The target was a BLUF domain-containing protein from Jiella.

Target sequence: MRHISYTSMANELTQDEFSGILAHARQANEERQICGAIAFDGRMITQILQGPATEVDELYLRIQSDRRHTGVVLQSRADIDASQFEGFGLTRMTPSDLFMIAMTIEERYGAGDSSAVPLFGRVS

Starting minibinder sequence: SSFFPTESLKKFLKELLSLIRELISKGVSDSEIRRIIREKIEETDDKDNKEVALEHIDNFVDFGLKLQ

A model of the two together, with the target as the first chain:
């Protein structure tokens, strides 16, 4: 199972636009067995994604291409035994708090470099 | 919020988590671990890293203890 977290900047994203993105992400992630959390404070996004390695890696490629935010930086990556989340959703935690959680997960499992499937590929 | 995760901050946080893990393995109590980690943060020379770590110390230590 793959864990990742990233941060990005979304200064111009309205709360209504974010709510629409979140609703779509919930459904898409449930279908792909991806769980985690997303935090947004009107400026910065932090997201944790945990699930099947192929699904998580493909989702991250799509996130990097998404024009609704900029400055996407991968902050943690690990191969984990089981999800620390029961589903996917918005947390009331700040982006910095969620980043700290992601760092504790990476430290426990160490930086993952297992790559039977390439991290980068063509996606649409 | 002015929070921005730099490579320096990530390295510092990893060092603190490694210290938490070591103290747990030695049987140090949760309250003593919090004291030691706060003291370590107060000793750092990097003002930005110190400010971020102090702002989030309670949540950071709580998650470090739960995940270790």
């Amino acid at each position: 199972m793959r864990h990742i977290s990233y941060t990005s900047m979304a200064n111009e994203l309205t709360q209504d636009e974010f709510s629409g993105i979140l609703a779509h992400a919930r459904q898409a992630n449930e279908e792909r067995q991806i769980c985690g959390a997303i935090a947004f404070d009107g400026r910065m996004i932090t997201q944790i994604l945990q699930g099947p390695a192929t699904e998580v890696d493909e989702l991250y490629l799509r996130i990097q291409s998404d024009r609704r935010h900029t400055g996407v930086v991968l902050q943690s990556r690990a191969d984990i035994d089981a999800s620390q989340f029961e589903g996917f959703g918005l947390t009331r935690m700040t982006p910095s708090d969620l980043f700290m959680i992601a760092m504790t997960i990476e430290e426990r499992y160490g930086a993952g470099d297992s790559s039977a499937v390439p991290l980068f590929g063509r996606v649409s | 919020s002015s929070f921005f995760p730099t490579e320096s901050l990530k390295k510092f946080l990893k060092e603190l988590l490694s210290l938490i893990r070591e103290l747990i393995s030695k049987g140090v109590s949760d309250s003593e671990i919090r004291r030691i980690i706060r003291e370590k943060i107060e000793e750092t020379d990097d003002k930005d890293n110190k400010e971020v770590a102090l702002e989030h110390i309670d949540n950071f230590v709580d998650f470090g203890l739960k995940l270790q």

All structures and outcomes here were computed, so they are plausible predictions that no experiment has checked.

The first mutant combined F3W, L17F and L67I, and it ranked lower than the starting design, which remained the reference. In the binder, loop residue F3 had rested against target M44, S96 and F99, L17 in helix 1 against target M103, T104 and E107, and L67 in helix 3 against target T104 and I105. Larger or differently branched side chains may have fitted poorly, but the mutant could not be placed reliably enough to tell.

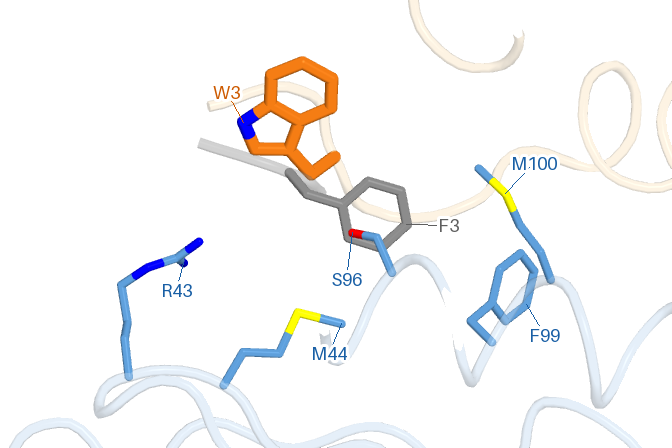
F3W near target R43, M44, S96 and F99, with the old side chain gray, the new one orange and target residues blue. Only one of the repeated predictions is pictured each time, with dashes for its possible hydrogen bonds; the text follows the consensus of the predictions, so the two can differ.

K10M with F63L was also inferior by the score. Binder K10, in helix 1, had hydrogen-bonded to target Q75 while lying against target F99 and M103; binder F63, in helix 3, had touched target M93 and I101. Methionine lacks lysine's hydrogen-bonding amino group, a possible cost, although the mutant's binding arrangement was uncertain.

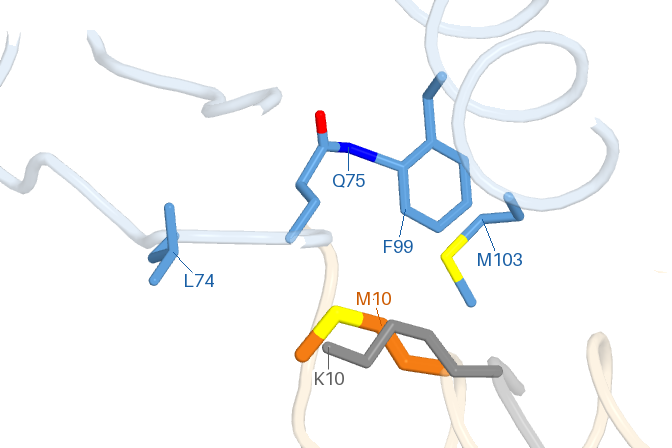
K10M beside target Q75, F99 and M103.

F4K alone ranked higher and became the reference. Neither side chain at this loop position kept a steady contact with the target. Elsewhere, binder L67 reached target L119, while hydrogen bonds from binder F3 and R21 disappeared. These contacts did not explain the gain, though lysine generally suits an exposed loop better than phenylalanine does.

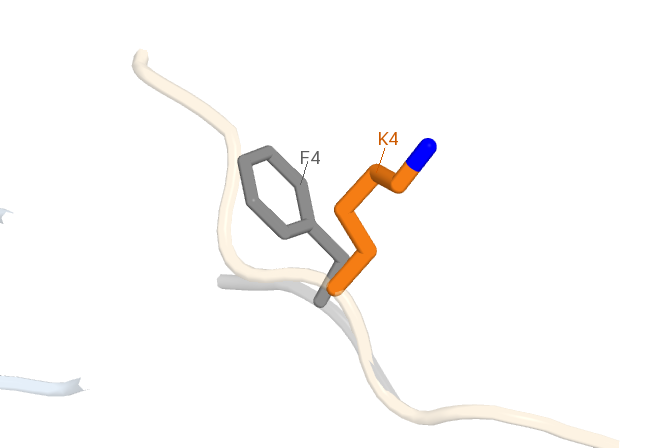
F4K, with no target residue close enough to draw.

Together, F3Y, K10E and F63L made the binder far less likely to bind, by the model, and were dropped. No dependable complex emerged. Tyrosine added a hydroxyl to the ring that had met target M44 and F99, glutamate reversed the charge beside target Q75, and leucine shrank the side chain facing target I101. Any could have contributed.

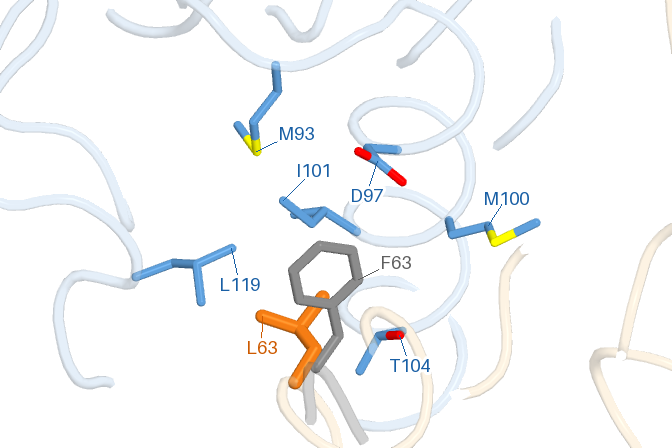
F63L, with the mutant laid onto the earlier pose, near target M93, M100 and I101.

S2N, K10R and K14R ranked about level with the reference, which was retained. Both arginines did much the same work as the lysines: binder R10 hydrogen-bonded to target Q75, and binder R14, also in helix 1, kept the salt bridge to target E106. The replacement in the loop removed only a glancing contact with target R43.

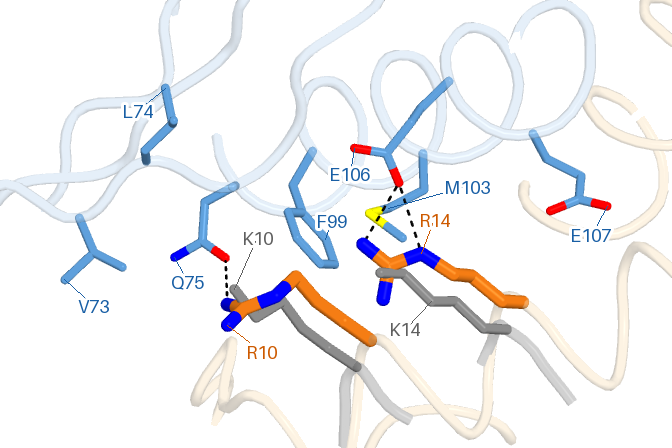
K10R and K14R facing target Q75, F99, M103 and E106.

A mutant carrying K10R, L17I and F63I ranked lower and was set aside. Binder R10 hydrogen-bonded to the backbone of target Q75, and the isoleucines added contacts with target M103 and T104. However, binder R21 in helix 1 lost its salt bridge to target E107 and sat near target R108, so charge repulsion may have offset the added packing.

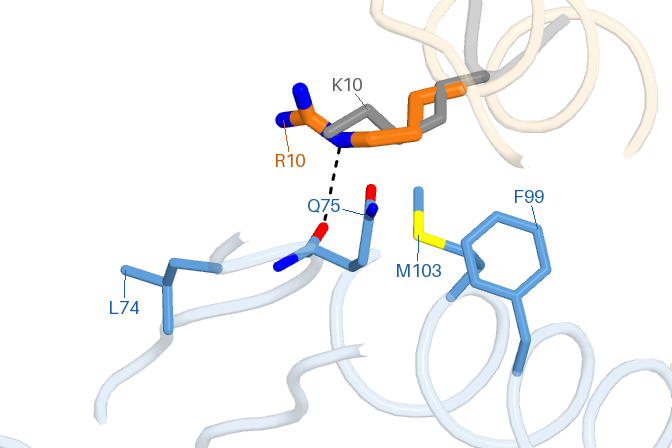
K10R near target L74, Q75, F99 and M103.

F3L plus L67F was far inferior by the score. The reference had an aromatic ring against target M44 and F99, and a leucine against target T104, I105 and L119. Exchanging those side chains kept both positions hydrophobic, suggesting that shape mattered too, but there was no trustworthy pose to inspect.

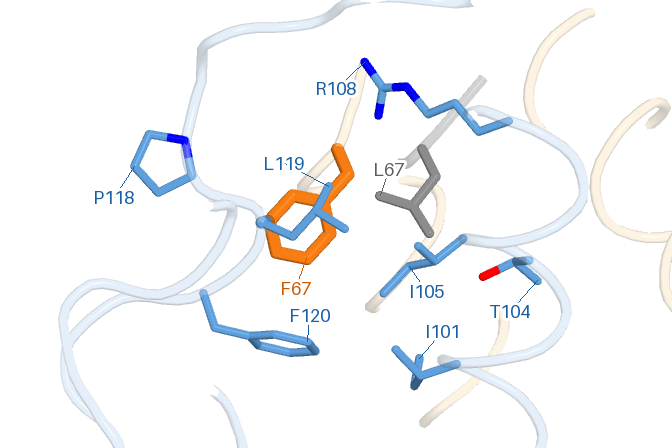
L67F among target T104, I105, R108 and L119.

The combination of L13W, H56F and F63M ranked far lower, leaving the reference unchanged. Binder L13 in helix 1 had contacted target F99, and binder H56 in helix 3 had contacted target S96 and M100. Tryptophan's bulk or the loss of histidine's polarity may have hurt, as may methionine's flexibility beside target I101; the new contacts were unresolved.

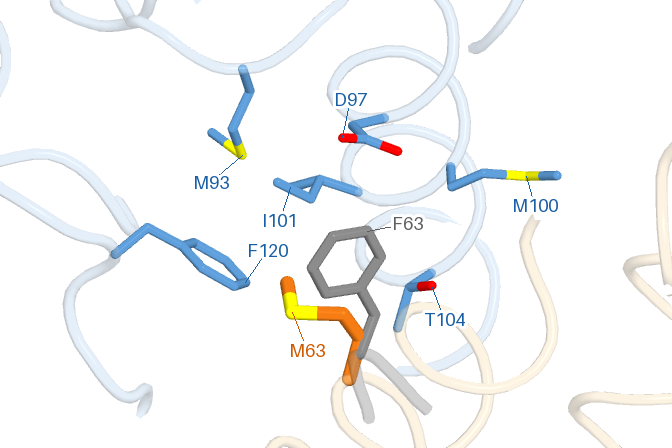
F63M near target M93, M100, I101 and T104.

With K14R and S18R, the binder was more likely to bind, by the model, and both replacements were kept. Binder R14 preserved the contacts with target M103 and E106. One turn along helix 1, S18 had only grazed target E107, whereas the longer, positive R18 lay against it and formed a salt bridge. That pairing was a plausible benefit, although S18R was never tested alone.

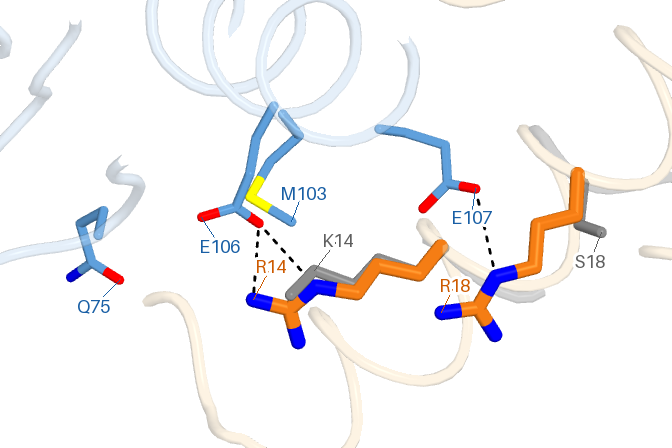
K14R and S18R opposite target M103, E106 and E107.

K10R with L17I ranked lower than this new reference. Binder I17 touched the same target residues as leucine had. Binder R10 kept a hydrogen bond to the side chain of target Q75 but lost the one to its backbone, and the binder's opening loop shifted its contacts. No clear cause stood out.

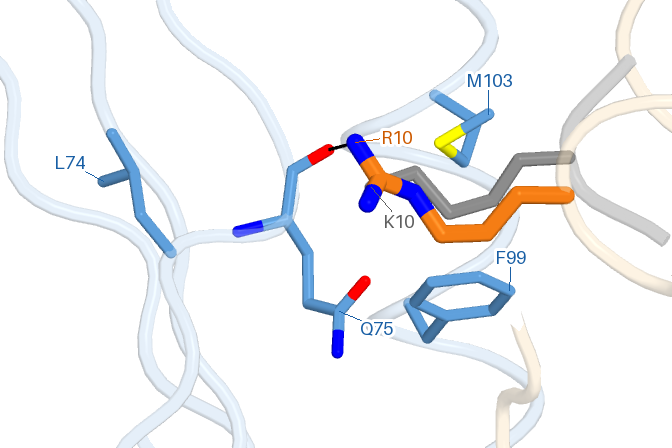
K10R alongside target L74, Q75, F99 and M103.

K10Q and L13M together proved far inferior by the score and were discarded. Binder K10 had hydrogen-bonded to target Q75, and binder L13 had covered target F99 and M100. Losing the lysine's charge and reach, or the leucine's branched shape, might have unsettled this patch, but the model found no convincing placement.

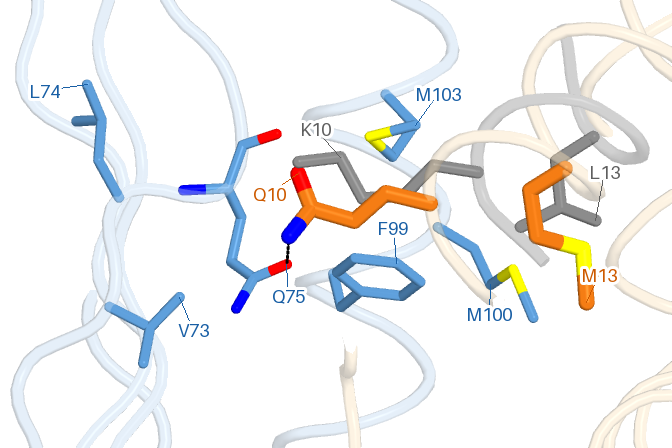
K10Q and L13M near target Q75, F99, M100 and M103.

L13F, F60L and F63I ranked far lower as a set. Binder F13 still met target F99 and M100, binder L60 in helix 3 still met target M100, and position 63 exchanged target M93 for M100. Binder K10 lost a hydrogen bond to target Q75, but such modest changes did not readily explain so large a fall.

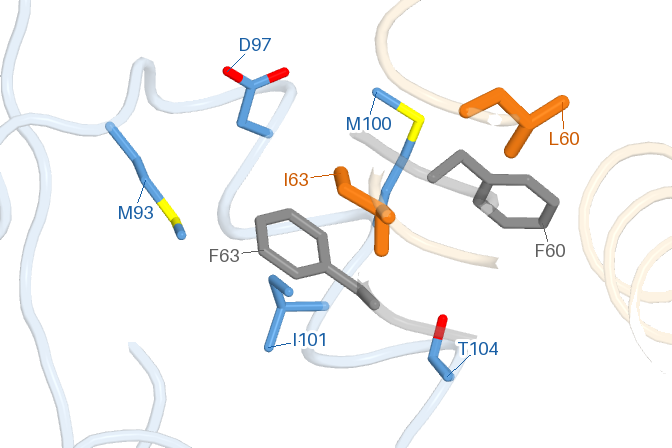
F63I and F60L beside target M93, M100 and I101.

F63I by itself left the binder far less likely to bind, by the model, and was not kept. The phenylalanine had spanned target M93 and I101, and without it the complex was poorly defined. In this reference, the shorter isoleucine apparently could not stand in for the ring.

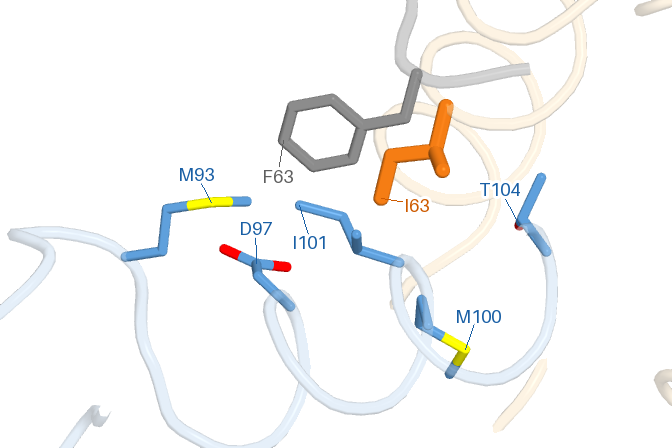
F63I near target M93, M100, I101 and T104.

S2N, N59K and F60L were jointly superior by the score and entered the reference. In helix 3, K59 turned a hydrogen bond with target D97 into a salt bridge, a natural match for that acidic side chain. Binder L60 stayed on target M100, binder N2 only brushed target R43, and binder L67 gained contacts with target Y109. The charge pair may have helped, but its effect was not isolated.

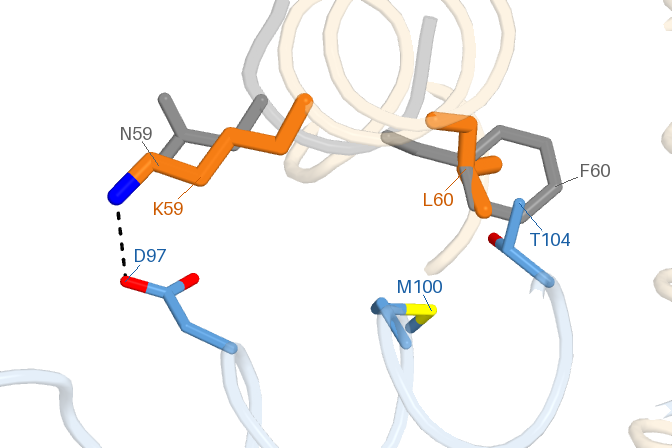
F60L and N59K near target D97, M100 and T104, with the old binder laid onto the new pose.

L13F paired with R34K ranked far lower, so the reference stood. Binder F13 retained target F99 and M100 as partners, and position 34 in helix 2 had no lasting target contact either way. Binder F3 lost target M100 and binder L67 lost target Y109, hinting that the binder sat differently.

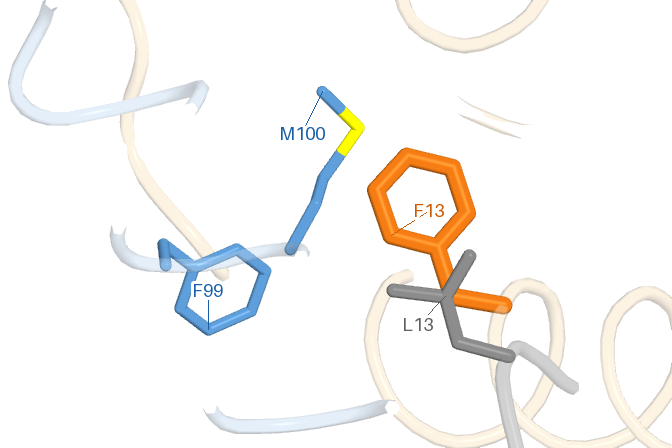
L13F against target F99 and M100.

The mutant with K10R, R21I and L67F was far inferior by the score. Binder I21 touched target E107 and R108 but could not form arginine's salt bridge, and binder R10 lacked lysine's hydrogen bond to the backbone of target L74. Binder F67 newly reached target Q84 and I101, yet that packing seemingly did not repay the polar losses.

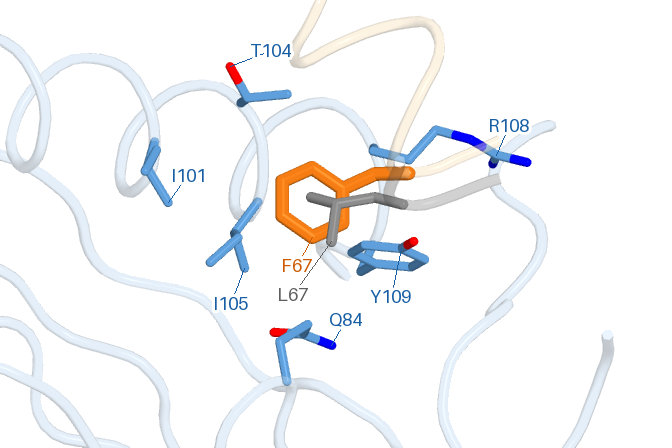
L67F among target Q84, I101, T104, R108 and Y109.

L13F combined with L17I ranked higher, and both were carried forward. Binder F13 now reached target M103 as well as F99 and M100, while binder I17 kept leucine's partners. Target E107 gained a salt bridge from binder R14 and lost the one from binder R21. Each replacement had previously appeared only in lower-ranking mutants; lying a helical turn apart, they may have accommodated each other.

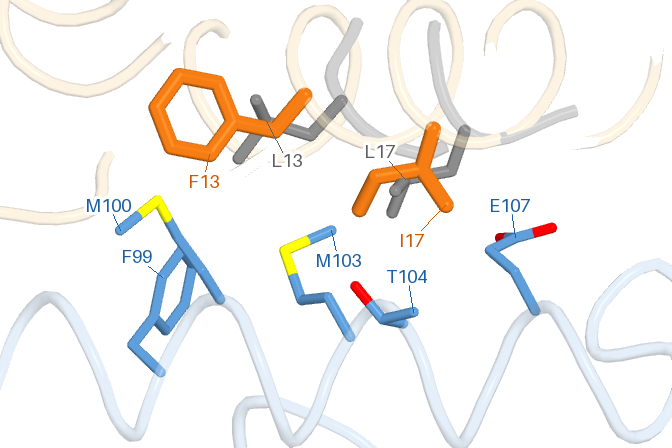
L17I and L13F facing target F99, M100, M103, T104 and E107.

K10R, T44E and F63I gave a mutant more likely to bind, by the model, and it became the reference. Binder R10 kept the hydrogen bond to target Q75, while binder E44, in a loop, made no steady target contact. Binder I63 lay against target M100, I101 and T104, giving up target D97. Since F63I alone had ranked far lower, either its companions or the intervening replacements probably made the difference.

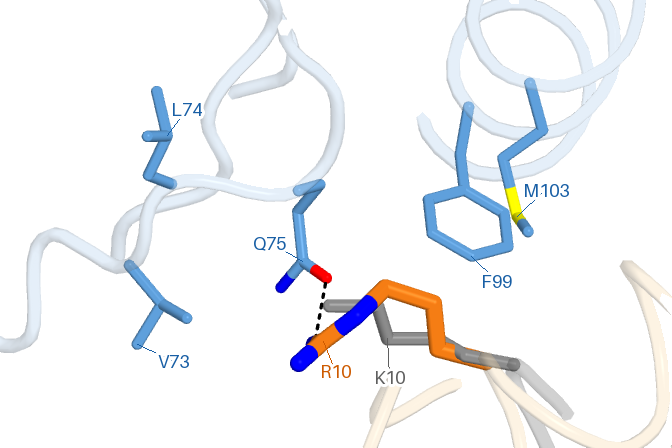
K10R beside target V73, L74, Q75, F99 and M103.

This mutant was the best overall and ranked far higher than the start. It carried S2N, F4K, K10R, L13F, K14R, L17I, S18R, T44E, N59K, F60L and F63I.

Final sequence: SNFKPTESLRKFFRELIRLIRELISKGVSDSEIRRIIREKIEEEDDKDNKEVALEHIDKLVDIGLKLQ

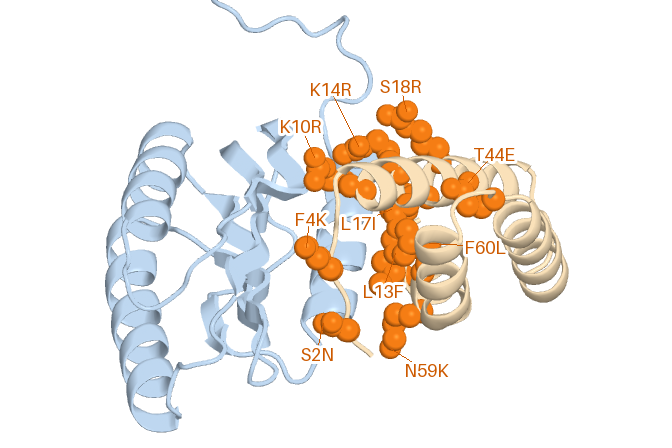
The final complex, with the target pale blue, the binder pale orange and side chains that differ from the start as orange spheres.

The predictions favored a binder that covered the target helix bearing F99, M100, I101, M103 and T104 with hydrophobic side chains: F13 and I17 from helix 1, and L60, I63 and L67 from helix 3, with H56 alongside. Binder F3 and P5 extended that cover toward target M44 and T7. Around this patch, the model preferred long, positive side chains: lysine or arginine at binder position 10 to hydrogen-bond with target Q75, arginines at 14 and 18 for target E106 and E107, and lysine at 59 beside target D97.

The predictions argued against removing the positive charge at binder positions 10 or 21, or replacing binder F3, H56 or L67, although those changes were only tested in combinations. They also cautioned against treating hydrophobic residues as interchangeable: phenylalanine at binder position 13 was favored only alongside isoleucine at 17, and isoleucine at 63 only once its neighbors had changed.